# Designing a minibinder against a bacterial diketogulonate reductase

The target is the aldo/keto diketogulonate reductase of Bifidobacterium bifidum.

Target sequence: MALLQSPAIPVRKIHDGLELPAIGFGTYKVNGFAGVEVIKSALEVGYRLLDSAFNYENEGVVGKAIRESEVPREDIIVASKLPGRHHQYDQARVTIEESVARMGLDYIDLYLIHWPNPSQGQFVEAWQALVDAQKQGIVKHIGVSNFLPGHIDLLIRSTGVTPAVNQVELYPFFQ

Starting binder: SRELPENTRLSLFLYRDEDGRPGAVLIPQALNESTAAELARPPLEGVDVEPSPTEEEAIASAREALREWLDRD

A model of the two together, with the target as the first chain:
Amino acid sequence: MALLQSPAIPVRKIHDGLELPAIGFGTYKVNGFAGVEVIKSALEVGYRLLDSAFNYENEGVVGKAIRESEVPREDIIVASKLPGRHHQYDQARVTIEESVARMGLDYIDLYLIHWPNPSQGQFVEAWQALVDAQKQGIVKHIGVSNFLPGHIDLLIRSTGVTPAVNQVELYPFFQ
Amino acid sequence: SRELPENTRLSLFLYRDEDGRPGAVLIPQALNESTAAELARPPLEGVDVEPSPTEEEAIASAREALREWLDRD
């Protein structure tokens, strides 16, 4: 088997053992059979971080690209995200399983709460669902997105589990 | 100086490192196949950012770190 040739991409080592690749491929609006080939091409040129979400409605495309790629599964970090409307514990548990099933993988490497939605008052139970899914082994690393420090403090106090990352998008600066 | 390709999203990842210390890194994400080829070329890499206690300060630090990175050549 020929190894794919690519530039070295450094990683950042996270407290829970995640080695986060320092560049990524955003999958929003990458769909259909053409989308599978696009993601396979990104893996071929050296990308190892694939950034998806339940709401992108493309987890199946992402998973198919991973399964068809010559890059070993263990070398790929695939991320997905729990939508804000699914924070209720039982619904969150099923949604995480749905993401894994849609991708057709044994696990997702990084699963995030997409938004805190604090007025809903449910992000702690969503976090507990992610903690339990990690224990189940269907997601390897768990984190949050667009959370404030106080939200993160509450998660840690409530569960004893520190998120792997908090991902914040910088739209106005980088568009 | 350098330029980011048009179809690039930048995400700030806030984390704790292996020693439990705060860390922050600005990770460019290609949004299409063409941009992916450009971002994979050396010396492109994530840009480390000074950790900050607030989101506003973290964003400001990220902008400054990116400006410095773009100006290195």

All structures and effects described here are predicted, and none comes from measurement.

## 1. L26I

Binder L26, in the second strand, only grazes target L170. With isoleucine in its place, predicted affinity rises sharply, and this variant becomes the baseline.

The binder shifts, and I26 makes backbone hydrogen bonds with target A22 and G24. Binder F13 also settles against target L49, D51 and L110, although some packing elsewhere is lost. The gain probably comes from the whole new arrangement, including the strand pairing, more than from the isoleucine side chain's own contacts.

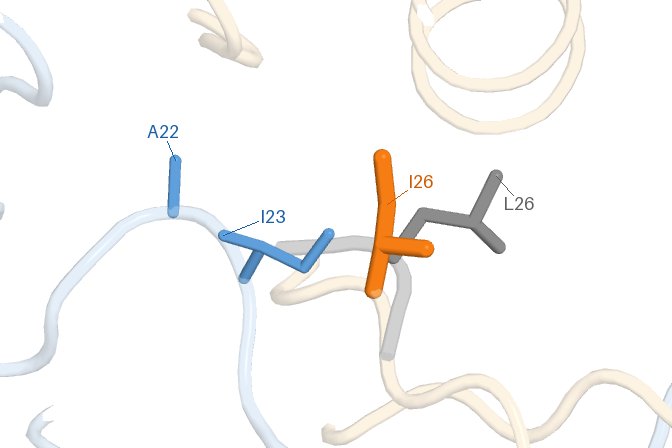
L26I near target A22 and I23, with the old binder laid onto the new pose, the old side chain gray, the new one orange and target residues blue. These views use one predicted model apiece and draw its polar contacts as dashes; the discussion ignores those that don't recur across predictions.

## 2. E18D/A40M

Binder E18 sits in a loop, brushing target K13, I14 and H15, while A40, in the first helix, rests against target F25 and A42. Predicted affinity is essentially unchanged, so the baseline stays.

D18 remains peripheral, and M40 reaches target I9, I23, G46 and Y47. The pose shifts, pulling binder F13 away from target L49, D51 and L110. Gains and losses may roughly cancel.

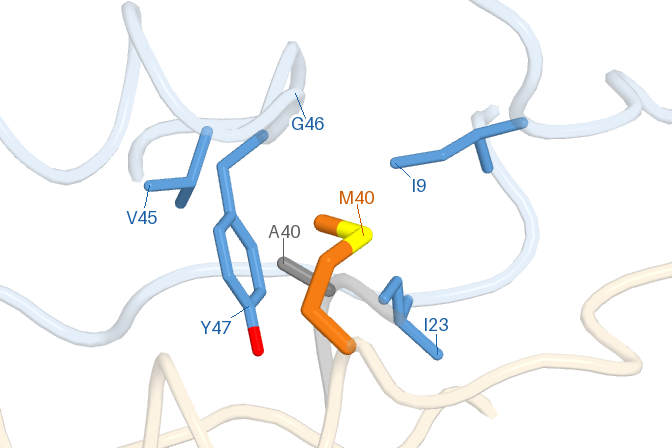
A40M with target I9, I23, G46 and Y47, the old binder overlaid on the new pose.

## 3. D48E/W69Y

Binder loop residue D48 lies against target P10 and forms a salt bridge with target R12. W69, in the binder's second helix, leans on target I23. The modelled interaction gets much weaker, and both mutations are dropped.

E48 keeps the aspartate's contacts, whereas Y69 only skims target I23 and Y47. The smaller, more polar ring is the likelier cause, though this variant alone cannot separate the mutations.

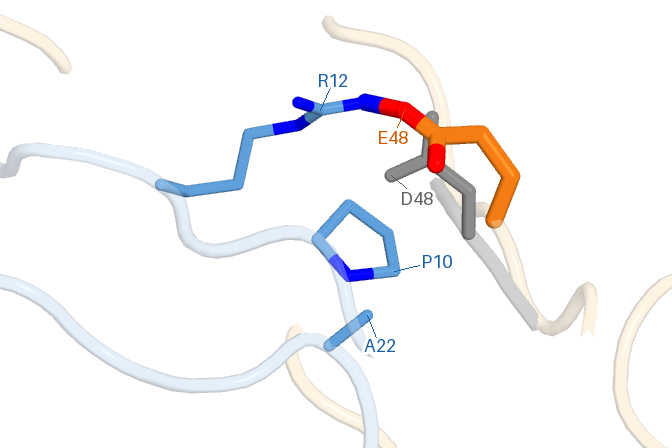
D48E beside target P10, R12 and A22.

## 4. F13Y

F13, in the binder's first strand, nestles among target L49, D51, L110, V165 and Q167. Adding a hydroxyl leaves predicted affinity about level, and phenylalanine stays.

Y13 keeps that packing and adds a hydrogen bond to target D51. The bond may only repay the cost of taking the polar groups out of water.

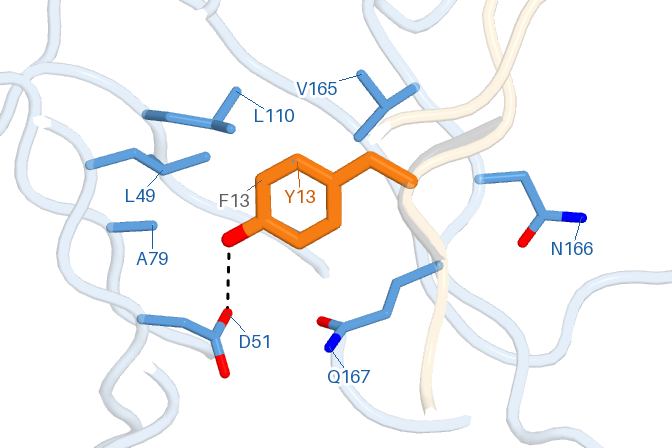
F13Y among target L49, D51, L110, V165 and Q167.

## 5. V49F

Binder V49 is a loop residue in faint contact with target R12. Predicted affinity falls with phenylalanine here, so valine is retained.

F49 meets target A22 and makes a backbone hydrogen bond to target R12. These added contacts do not explain the loss.

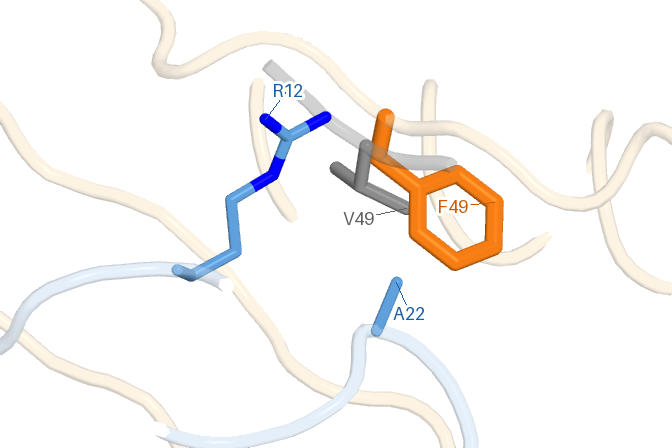
V49F next to target R12 and A22.

## 6. F13N/W69E

Two aromatic binder residues become polar: F13, which covers the target patch around L49, L110 and V165, and W69, which contacts target I23. The modelled interaction gets weaker, and the baseline stands.

N13 still touches target V165 and hydrogen-bonds to target Q167, which loses its bond to binder S11. E69 has no lasting target contact. Both mutations give up nonpolar surface, so from this variant alone either could be responsible.

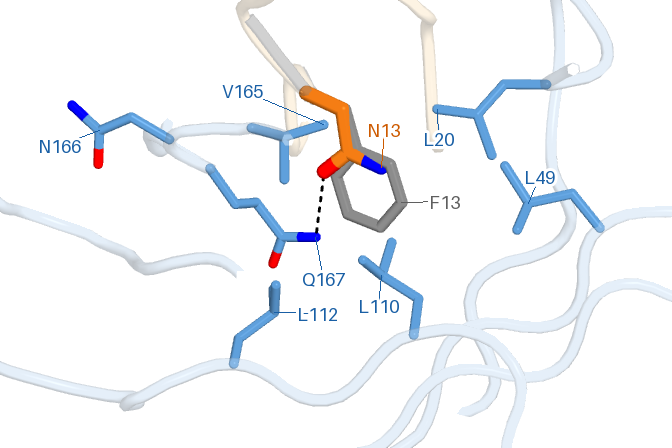
F13N with target L49, L110, V165 and Q167.

## 7. E50S/R63N

Binder loop residue E50 just reaches target R12, and R63, in the second helix, lies along target L170. Predicted affinity falls, and neither change is kept.

S50 stays marginal, while N63 contacts target F174 instead of L170. Packing is also lost between binder R9 and target E169, and between binder D48 and target P10. Arginine's long aliphatic stem may suit the target leucine better than asparagine does, but removing E50's charge could also matter.

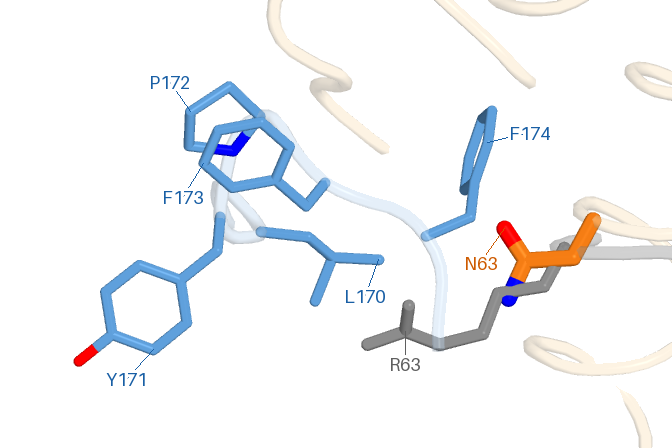
R63N near target L170, F173 and F174.

## 8. V47A

Binder V47 presses against target I23 from a loop. Trimming it to alanine makes the modelled interaction weaker, so valine stays.

A47 makes only glancing contact with target P10 and I23, and binder P28 and W69 lose their hold on I23 too. Valine probably supports a small hydrophobic cluster around this target side chain.

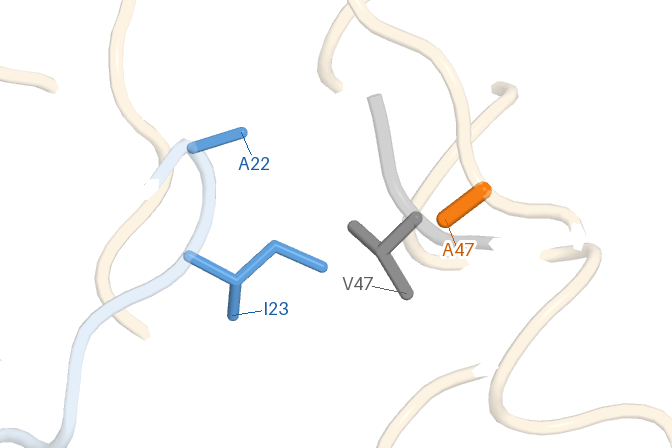
V47A beside target A22 and I23.

## 9. I26W

Binder I26 pairs its backbone with target A22 and G24. With tryptophan, predicted affinity hardly moves, and the baseline keeps isoleucine.

The pose shifts, and W26 rests on target L170. Binder R9 gains a salt bridge with target D51, while binder F13 leaves target L49 and D51, and binder L10 loses its backbone bond to target L170. The large ring seems to support a different arrangement of similar merit.

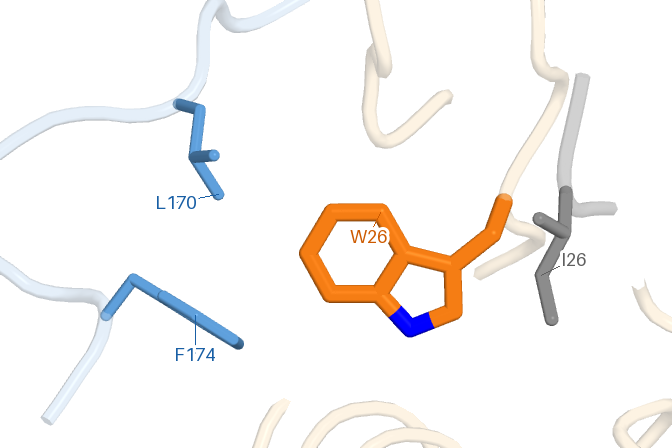
I26W with target L170 and F174, the old binder overlaid on the new pose.

## 10. L4V/F13N

Binder L4 is a loop residue with no stable target contact, while F13 occupies the target patch around L49, L110 and V165. The modelled interaction is about as strong as before, and the variant is not adopted.

V4 stays off the interface, and N13 again touches target V165 and bonds to target Q167. Unless L4V compensates, the ring at position 13 is dispensable, which points to W69E as the cause in variant 6. Yet binder W69 loses its packing with target I23 here too, so that contact cannot be the whole explanation.

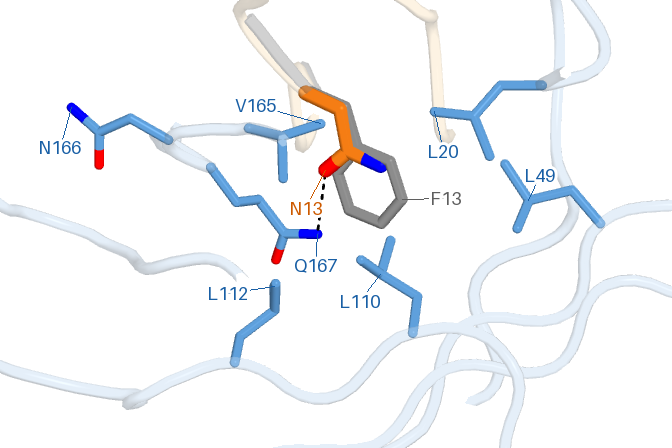
F13N amid target L49, L110, V165 and Q167.

## 11. D48E/W69F

Binder D48 contacts target P10 and R12, and binder W69 sits against target I23. Predicted affinity holds steady, as does the baseline.

E48 preserves the salt bridge, and F69 preserves the packing on target I23. This variant differs from variant 3 only by the tyrosine hydroxyl, so that group, rather than the smaller ring, appears to be the problem there. A polar tip probably suits this hydrophobic spot poorly.

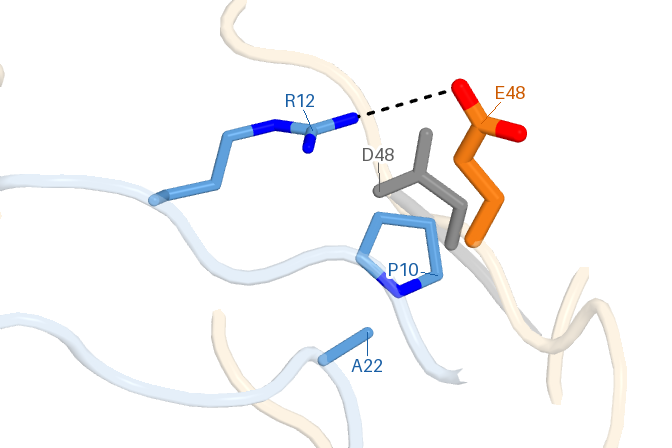
D48E with target P10, R12 and A22.

## 12. I26M

Flexible methionine replaces binder I26, whose backbone bonds to target A22 and G24. Predicted affinity falls, and isoleucine remains.

M26 lacks those bonds and only brushes target L170, much like the original leucine. It seems to lose the strand pairing without gaining tryptophan's compensating contacts.

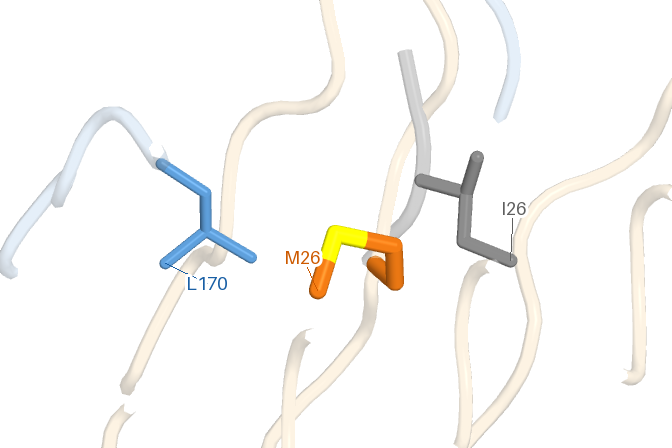
I26M near target L170.

## 13. R21E/G46P

Binder R21, in the second strand, has no persistent target contact, while binder loop residue G46 makes a backbone hydrogen bond with target A8. The modelled interaction gets far weaker, and the pair is discarded.

E21 also finds no partner. P46 touches target P10 and A22, but the backbone bond is gone, as is the salt bridge from binder R9 to target E169. Proline has no amide hydrogen and restricts the backbone, so it may distort the loop, although the charge reversal could contribute.

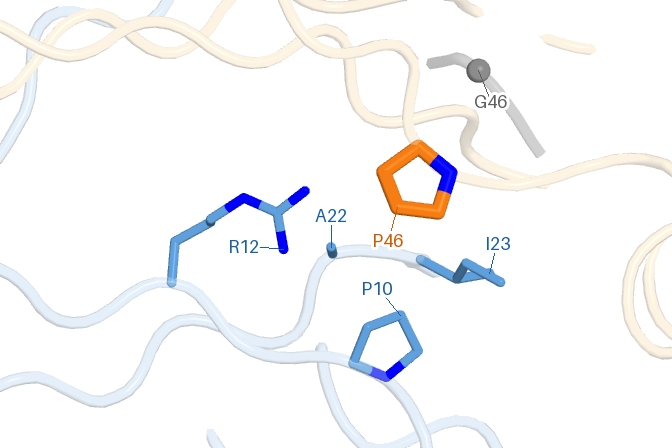
G46P with target P10, R12, A22 and I23, the old binder overlaid on the new pose.

## 14. S11P/Y15E

In the binder's first strand, S11 hydrogen-bonds to target Q167 and touches target E169, while Y15 lies against target R12 and I14. Predicted affinity falls steeply, leaving the baseline in place.

P11 touches target Q167 without the hydrogen bond, and E15 keeps the tyrosine's neighbors. Binder F13 and Q29 both lose contact with target D51. Proline plausibly disturbs a strand that pairs with the target, but its effect cannot be separated from that of Y15E.

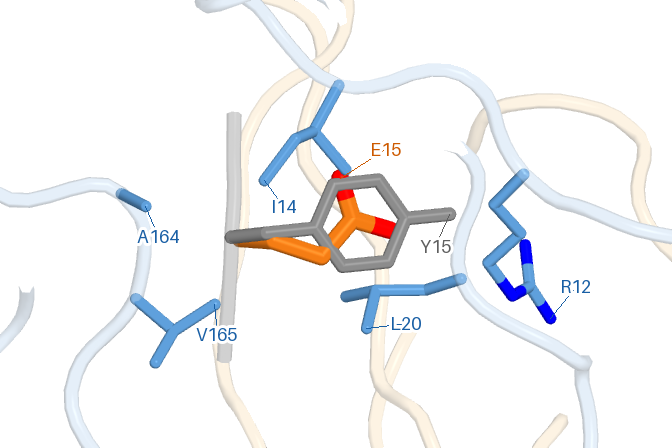
Y15E near target R12, I14 and L20.

## 15. P42L/R67E

Binder loop residue P42 grazes target V45, and R67, in the second helix, makes no regular target contact. The modelled interaction gets stronger, and both mutations join the baseline.

L42 still only grazes target V45, and E67 stays off the interface. Binder Y15 and L39 even lose contacts, with target R12 and Y47 respectively, so contacts do not explain the gain. A less constrained loop or a more favorable overall charge might, but neither mutation is tested alone.

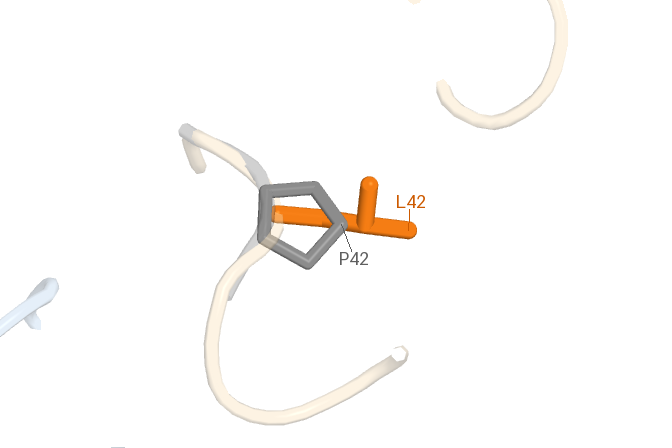
P42L, with no target residue close enough to be drawn.

## 16. E33Q

E33, in the binder's first helix, lightly touches target K29, A34 and G35. Predicted affinity falls with the neutral amide, and glutamate is kept.

Q33 contacts target V38 and hydrogen-bonds to target S41, but the pose shifts and binder F13 leaves target L49, D51 and L110. Other variants tolerate losing those F13 contacts, so the cost may lie in the wider rearrangement or in the lost charge near target K29.

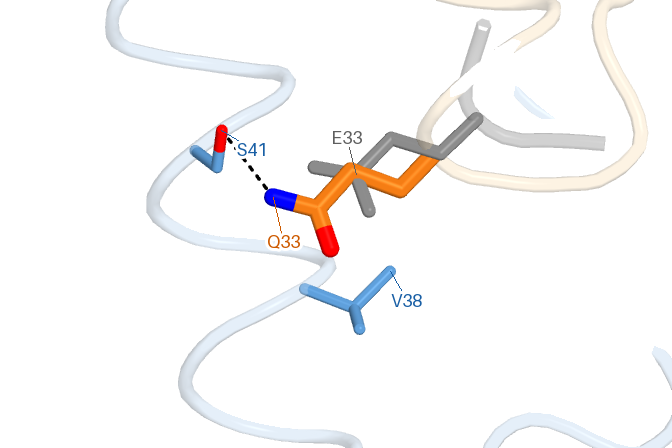
E33Q with target V38 and S41, the old binder overlaid on the new pose.

## The final design and what the target favors

The best design is variant 15, carrying L26I/P42L/R67E. Its predicted affinity is far above that of the starting binder, and its interface is modelled with confidence.

Final binder: SRELPENTRLSLFLYRDEDGRPGAVIIPQALNESTAAELARLPLEGVDVEPSPTEEEAIASAREALEEWLDRD

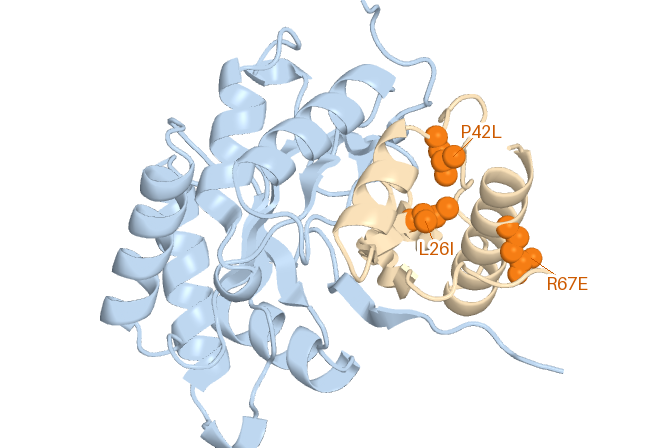
The whole final complex, with the target pale blue, the binder pale orange and the side chains changed by L26I/P42L/R67E as orange spheres.

The predictions favor a binder that pairs both strands with the target backbone. Binder L10, L12 and L14 bond to target L170, V168 and N166, while binder I26 and P28 bond to target A22, G24 and G26. At position 26, isoleucine does better than leucine or methionine, and tryptophan matches it in a different pose.

Around target I23, the models favor nonpolar side chains: valine over alanine at binder position 47, and tryptophan or phenylalanine at 69. Either acidic residue at binder position 48 can pair with target R12. Binder position 13 is more tolerant than its many contacts suggest, accepting tyrosine and apparently asparagine. Binder L42 and E67 are favored as a pair, for reasons the contacts leave open.

On the binder, the predictions argue against a polar tip at 69, phenylalanine at 49 and glutamine at 33. Prolines at 11 and 46 and asparagine at 63 are also suspect, though each appears only alongside another mutation. An added contact does not reliably raise predicted affinity, so each mutation is best judged across the whole interface.